The target is the probable transcription termination protein NusA from Nitrososphaerota: MSEGFKLTDKEMKYISLFEAATGASVMDCVERGDLIVFIVNPGDMPKVLARKGLKIQRFSRLIKKRVKVIEYSDDPAKFLENALMPAKLTEPVRITERTDGKKIAVVTVDPEYKGMAIGREGRTIELIRYLARRHHKIDHVIVQ

The starting design is a 76-residue minibinder: MTREEFLDFLYLPNIVIGYYTDDEIEEMADRIFEEVGDELTEEQLLAFFETEEGRPYKRAFEKYGDPFEAFLSDEQ

Modelled complex:
Amino acid sequence: MSEGFKLTDKEMKYISLFEAATGASVMDCVERGDLIVFIVNPGDMPKVLARKGLKIQRFSRLIKKRVKVIEYSDDPAKFLENALMPAKLTEPVRITERTDGKKIAVVTVDPEYKGMAIGREGRTIELIRYLARRHHKIDHVIVQ
Amino acid sequence: MTREEFLDFLYLPNIVIGYYTDDEIEEMADRIFEEVGDELTEEQLLAFFETEEGRPYKRAFEKYGDPFEAFLSDEQ
């Protein structure tokens, strides 16, 4: 179970529909309860946010799930900032490496947005931690 | 802005936000249009973005630009 991305048949179908609707290229698709997350290639966000992106809303209604789109970045700090939308950060994400080799991301959130960054029952921060590990091998994410 | 236009205006940036369900957006629109009537003015829209419910949308516009302008320019 050390292979990068694992996609179910269902997630592969979601990717196909999303790409057909938007023209954006999807790097990853993660389903969590009533939420589907698409991670798109850098530079493809304008395709998602164009008027034809309203097809995503119709898709969302058909499958009865919320849709979130995150723009990928090769910079782990920028990727986490993108993933944390709509939360507002007061400084760039800091990434450090401990002596045991584990990577720590420290996210500093505007106090007014901290509840959004954590999410109900911690669901948002749990998703962020999963994506951080999956895409940038970050072992821990600390929200302050 | 009519209720239908407002819904489309909120649905698109919600894909980046990922915070509200479609039902929550529709309930939000219902509450707003019960108060303002048939059309939402620009001043009322800007006021919405300063509320707790609207702040995620303000943040999305700050990061990715105003999809309202892109959305309207496609409506030729």
């Amino acid at each position: 179970m050390s292979e990068g991305f694992k996609l179910t048949d269902k997630e592969m179908k979601y990717i196909s529909l999303f790409e057909a609707a938007t023209g954006a290229s999807v790097m990853d698709c993660v389903e969590r309860g009533d939420l589907i997350v698409f991670i798109v290639n850098p530079g493809d966000m304008p395709k998602v946010l164009a008027r034809k992106g309203l097809k995503i809303q119709r898709f969302s209604r058909l499958i009865k799930k919320r849709v979130k789109v995150i723009e990928y970045s090769d910079d782990p700090a920028k990727f986490l900032e993108n993933a944390l939308m709509p939360a507002k950060l007061t400084e760039p994400v800091r990434i450090t490496e401990r002596t045991d080799g584990k990577k720590i991301a420290v996210v500093t959130v505007d106090p007014e947005y901290k509840g959004m960054a954590i999410g109900r029952e911690g669901r948002t921060i749990e998703l962020i931690r999963y994506l951080a590990r999956r895409h940038h091998k970050i072992d821990h994410v600390i929200v302050q | 802005m009519t209720r239908e236009e407002f819904l489309d205006f909120l649905y698109l940036p919600n894909i980046v936000i990922g915070y509200y369900t479609d039902d929550e957006i529709e309930e939000m629109a219902d509450r707003i249009f019960e108060e303002v009537g048939d059309e939402l003015t620009e001043e009322q829209l800007l006021a919405f973005f300063e509320t707790e419910e609207g702040r995620p949308y303000k943040r999305a516009f700050e990061k990715y630009g105003d999809p309202f302008e892109a959305f309207l320019s496609d409506e030729q």

The site combines a helical patch around the target's L49, L54 and Q57, a strand from R66 to V69, and a loop from M85 to K88. The binder's first helix meets the patch and strand, its fourth lies against the loop, and its fifth reaches back to the patch. Every structure and outcome here is computed, and none is measured. Each mutant is compared with the baseline, the best binder so far.

If we make P13A+F71L, do we lose predicted affinity?

Result: No, we gain a great deal, and both substitutions enter the baseline. L71 rests on the target's K52, where phenylalanine lay against R51 and L54. Binder position 13 makes no lasting contact either way, but it sits in helix 1, and replacing proline restores a backbone NH. That may steady the helix, though the two effects cannot be separated here.

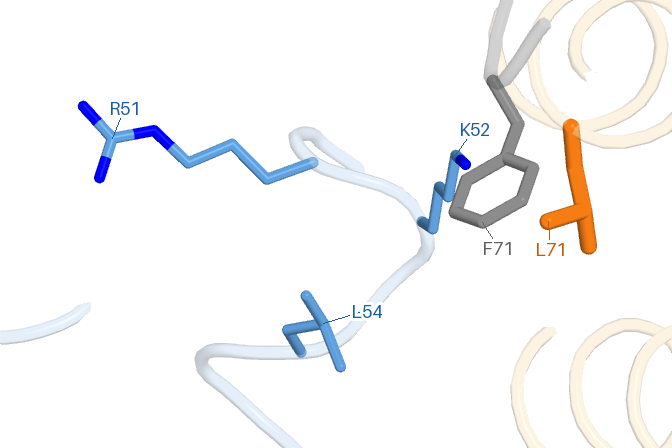
F71L beside the target's R51, K52 and L54, with the old side chain gray, the new one orange and target residues blue. Only one of the repeated predictions is pictured each time, with dashes for its possible hydrogen bonds; the text counts only contacts that most of the models share.

If we swap in N14D+K63R, does the modelled binder hold the target any differently?

Result: Yes, it loses much of its hold. Position 14 only grazes the target's V67, before and after. R63, in helix 4, keeps lysine's contacts with the target's N82 and M85 and adds a salt bridge to E71. These contacts don't explain the drop, though a new charge at 14 may be poorly accommodated.

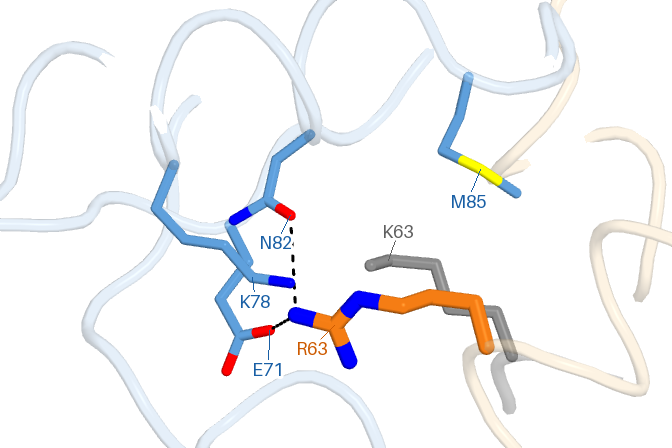
K63R with the target's E71, K78, N82 and M85.

Is predicted binding preserved, improved or reduced following Y19E+K63R?

Result: Preserved, and the baseline stays. The loop residue Y19 gives up its contacts with the target's M116 and R120, while R63 again reaches E71. A loss and a gain may cancel. Since K63R is tolerated here, N14D becomes the likelier cause of the previous drop.

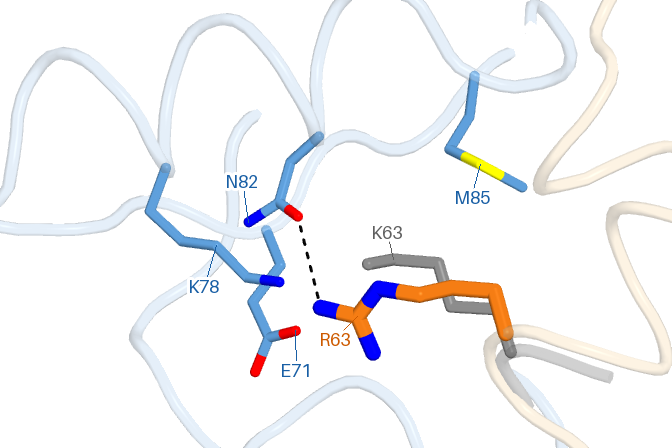
K63R near the target's E71, K78, N82 and M85.

What does D8E+V16A+Y19F+R59K do to predicted binding strength?

Result: It decreases sharply. E8 gains a salt bridge to the target's R51, but A16 is too short to pack against L49 and M85 as valine did, and F19 loses the hydrogen bond to R120. Arginine at 59 hydrogen-bonded to the backbone of the target's P86 and A87. Lysine, lacking that broad guanidinium group, makes neither bond. Any of these losses could contribute.

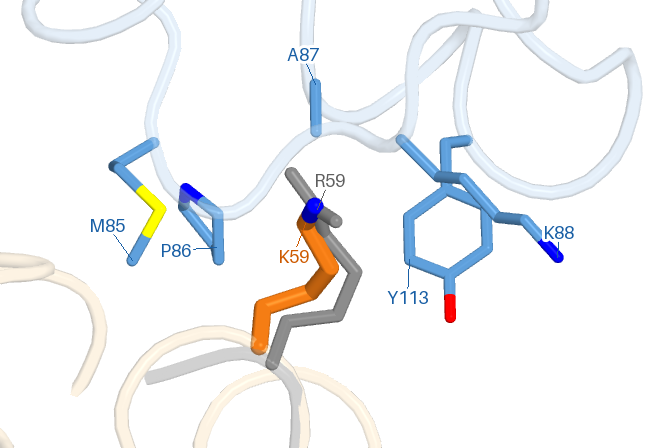
R59K against the target's M85 to K88 loop and Y113.

Does I17L+E24A cost us predicted affinity?

Result: Yes, it falls steeply. L17 keeps isoleucine's contacts with the target's K68 and P86. A24, in helix 2, cannot form glutamate's salt bridge to the target's R120, and the binder's Y19 loses R120 too. Yet the Y19E+K63R mutant shed those contacts at no net cost, so they are an incomplete explanation.

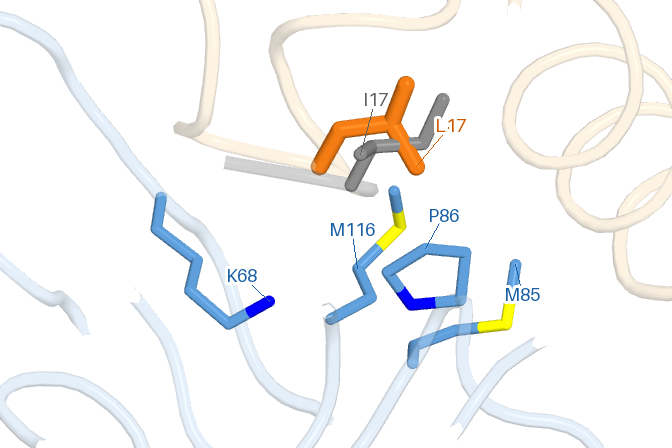
I17L among the target's K68, M85, P86 and M116.

With L40V+L71F, does the modelled hold on the target change?

Result: Yes, it improves, and this becomes the baseline. The restored F71 lies on the target's K52, as leucine did, and loop position 40 has no stable target contact. Helix 1 adds contacts, including the binder's I15 with the target's V67. Since leucine at 71 proves dispensable, P13A probably drove the first gain.

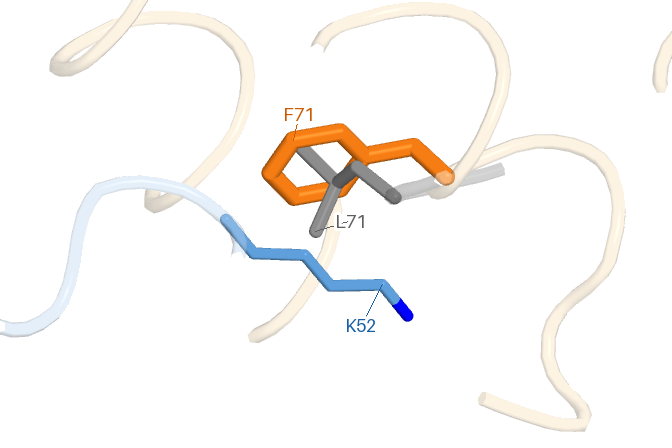
L71F beside the target's K52.

Does P56A+R59Q preserve, improve or reduce predicted binding?

Result: It reduces it. A56 still touches the target's P86 and M116, as proline did. The shorter, neutral Q59 loses contact with M85 and both backbone hydrogen bonds to the target's loop. That makes position 59 the more obvious suspect, although removing a proline could also alter helix 4.

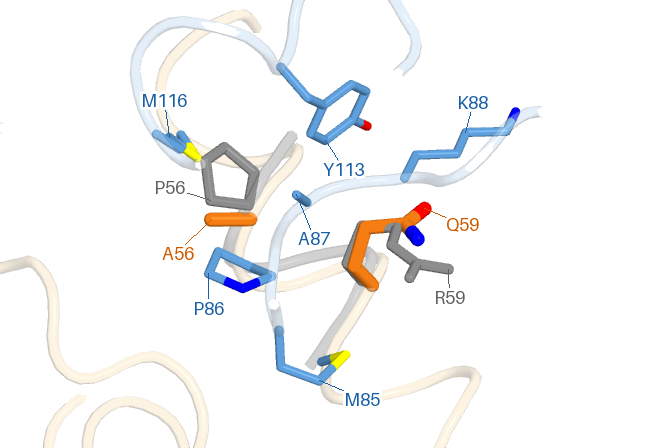
P56A+R59Q with the target's M85 to K88 loop, Y113 and M116.

How does L12V+V16A+R59Y+F71L affect computed binding strength?

Result: It decreases greatly. V12 trades the target's K52 for L54, A16 loses M85, and L71 has no persistent partner. Y59 covers the target's loop but lacks arginine's hydrogen bonds to it. Three smaller hydrophobic side chains and a lost polar anchor plausibly add up.

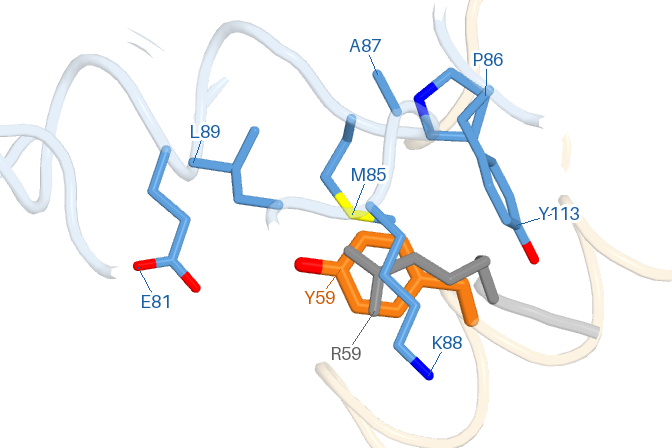
R59Y near the target's E81, M85 to L89 and Y113.

If we make I15T+Y19E, do we lose predicted affinity?

Result: Yes, it falls. T15 keeps the backbone hydrogen bond to the target's V69 and still touches I56, but loses isoleucine's packing on L49, V67 and V69. E19 gives up tyrosine's hold on the target's M116 and R120. Thinning both patches at once may be too costly.

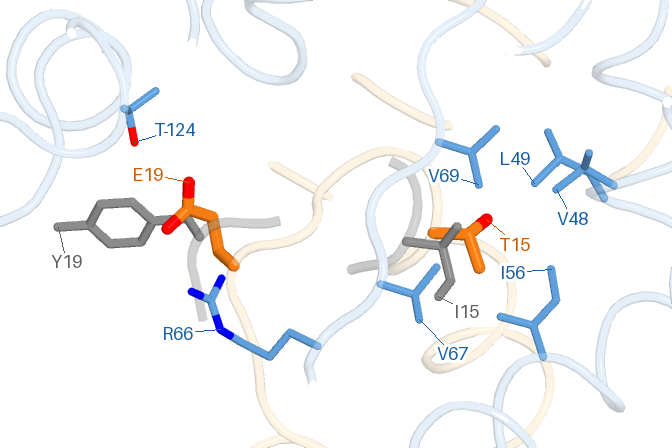
I15T+Y19E with the target's L49, I56, R66, V67, V69 and T124.

If we swap in L12F+R55A+K63Q+Y64K, does the modelled binder hold on any differently?

Result: Yes, far less well, and no reliable bound structure emerges. In the baseline, L12 and Y64 both pack on the target's L49, Y64 hydrogen-bonds to E71, R55 pairs with E112, and K63 bonds to N82. The mutant disturbs all of these positions, so none can be singled out.

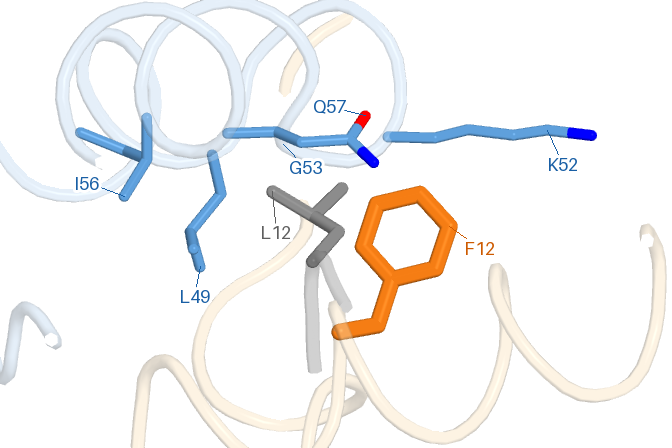
L12F beside the target's L49, K52, G53, I56 and Q57.

Is predicted binding preserved, improved or reduced following Y11W+L12F?

Result: Reduced. W11 spreads over the target's I56, Q57 and S60 but loses a backbone hydrogen bond to Q57. F12 keeps leucine's partners. Elsewhere, the binder's I15 loses the target's V67, and Y64 its bond to E71, suggesting that the bulkier rings shift the fit.

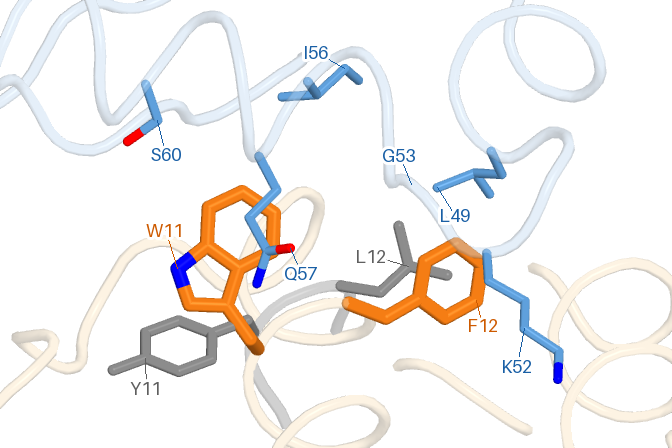
Y11W+L12F against the target's L49, K52, G53, I56, Q57 and S60.

What is the impact of Y19Q+D22E+E24K+K63I on predicted binding strength?

Result: It decreases substantially. The longer E22 reaches the target's Q57 and R61. However, Q19 only skims the surface, K24 reverses the charge that paired with the target's R120, and I63 cannot hydrogen-bond to N82. The new contacts apparently fail to cover the losses.

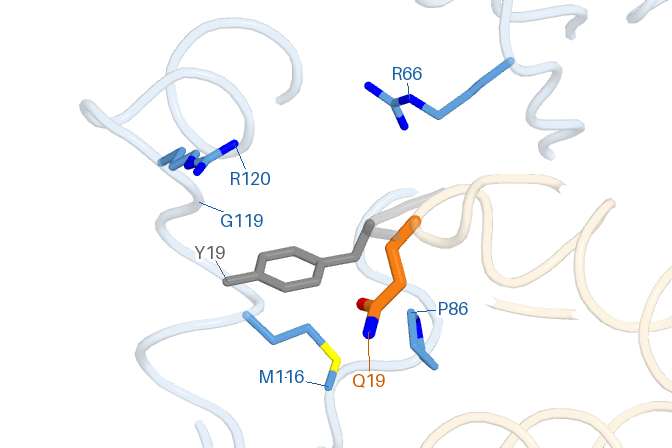
Y19Q near the target's R66, P86, M116, G119 and R120.

Does predicted affinity drop with P67V+F71H?

Result: Yes, by a lot. Both substitutions lie in helix 5. V67 keeps proline's contact with the target's L49 and adds P46, while H71 moves from the target's K52 to L49 and A50. A more polar ring may suit this patch poorly, or proline may help position the helix. The contacts don't settle it.

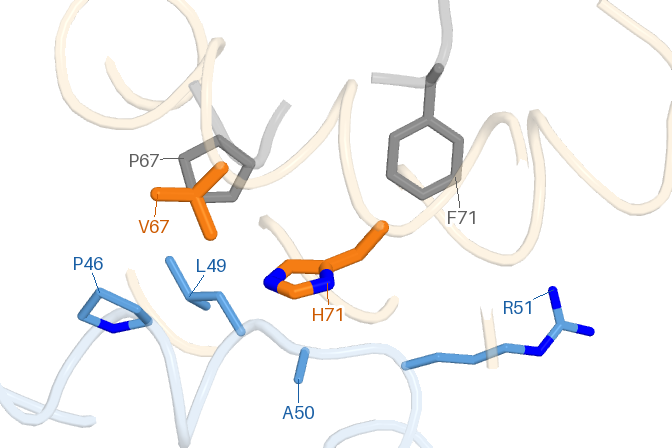
P67V+F71H with the target's P46, L49, A50 and R51, the old binder laid onto the new pose.

Does Y11H+L12Q+Y20H+R59E change the modelled hold on the target?

Result: Yes, it weakens greatly. H11 and H20 lose backbone hydrogen bonds to the target's Q57 and R66, respectively. Q12 bonds to the backbone of L49 but puts a polar group on a hydrophobic patch. E59 bonds to the target's Y113 instead of the loop backbone, whose carbonyls a carboxylate cannot donate to. The cost may well be shared.

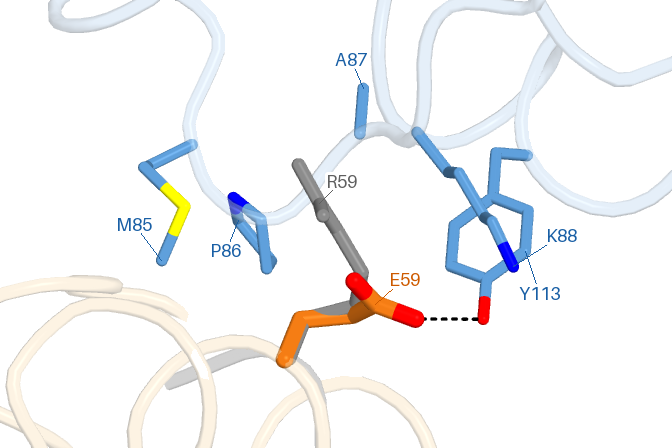
R59E with the target's M85 to K88 loop and Y113.

Does K63S+Y64L leave predicted binding preserved, improved or reduced?

Result: Heavily reduced, with no dependable placement on the target. Serine probably cannot match lysine's reach to the target's N82 and M85. Leucine lacks both the ring that covered M45 and L49 and the hydroxyl that bonded to E71. Both mutants that change 63 and 64 together lose a clear pose, pointing to this pair as an anchor.

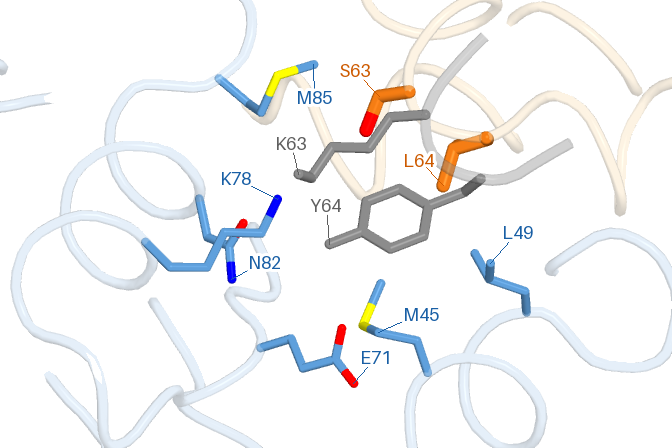
K63S+Y64L with the target's M45, L49, E71, K78, N82 and M85.

How does computed binding strength respond to V16A+Y19Q+E24P+R59K?

Result: It decreases sharply, and the binder's position is again uncertain. V16A and R59K shortened the reach to the target's L49 and loop in an earlier mutant. Here the binder also loses both side chains that held the target's R120, and a proline may strain helix 2.

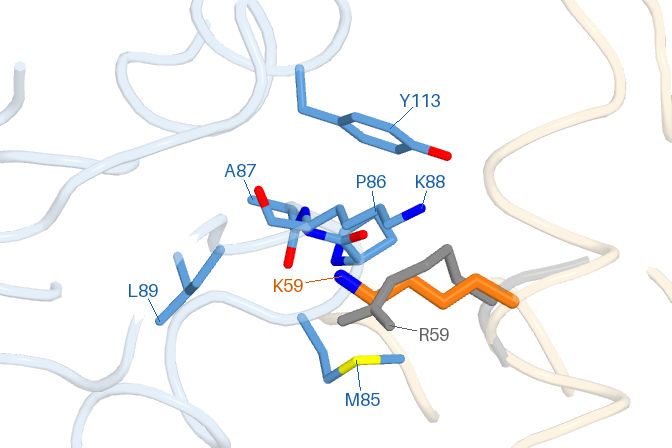
R59K near the target's M85 to L89 and Y113, the mutant laid onto the earlier design's pose.

If we make Y11R+I15T+A29V+K63R, do we lose predicted affinity?

Result: No, we gain it, and all four are kept. R11 lies along the target's Q57 and R61, despite sharing R61's charge. T15 retains its backbone bond to V69 and now hydrogen-bonds to Q57, which it did not do alongside Y19E. R63 adds the salt bridge to E71, and V29 makes no lasting contact. The new polar bonds may help, but I15T and K63R have both appeared in weaker mutants, so the credit belongs to the combination.

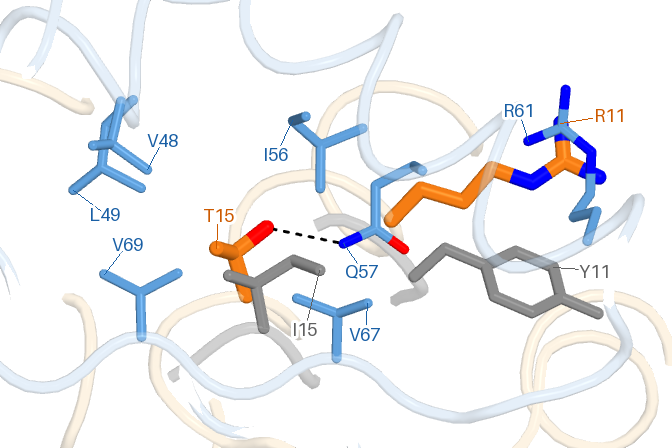
Y11R+I15T with the target's L49, I56, Q57, R61, V67 and V69.

That mutant is the best overall. It carries Y11R+P13A+I15T+A29V+L40V+K63R and is predicted to bind far better than the start: MTREEFLDFLRLANTVIGYYTDDEIEEMVDRIFEEVGDEVTEEQLLAFFETEEGRPYKRAFERYGDPFEAFLSDEQ

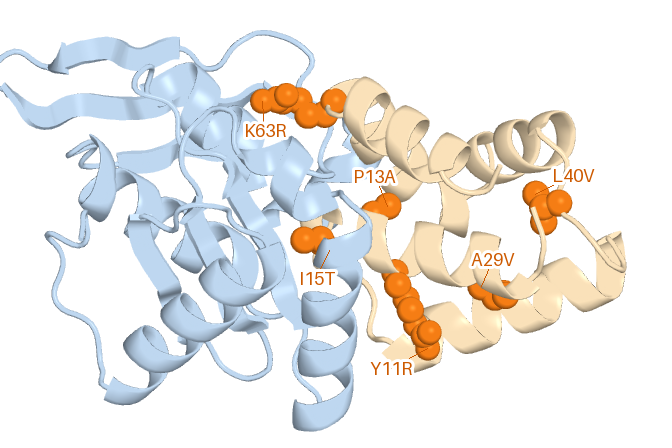
The final complex, with the target pale blue, the binder pale orange and side chains that differ from the start as orange spheres.

What does this target want? Substitutions always came in groups, so the advice is inferred. The predictions favor hydrophobic cover for the target's L49, supplied by the binder's L12, V16, Y64, P67 and F68, with F71 nearby. They favor arginine at 59, bonding to the backbone of the target's P86 and A87. At 63 they favor a long, basic side chain that reaches N82, and at 64 a tyrosine that bonds to E71. Position 15 pairs its backbone with the target's V69 and takes isoleucine or, in the right company, threonine. Alanine appears to suit position 13 better than proline.

They disfavor mutants that shrink V16, replace L12 or R59, or change 63 and 64 together. Those altering Y19 or E24 never improve either, although neither residue's bond to the target's R120 survives in the best design. Above all, a new salt bridge at the edge does not rescue predicted binding when the central packing and backbone bonds are lost.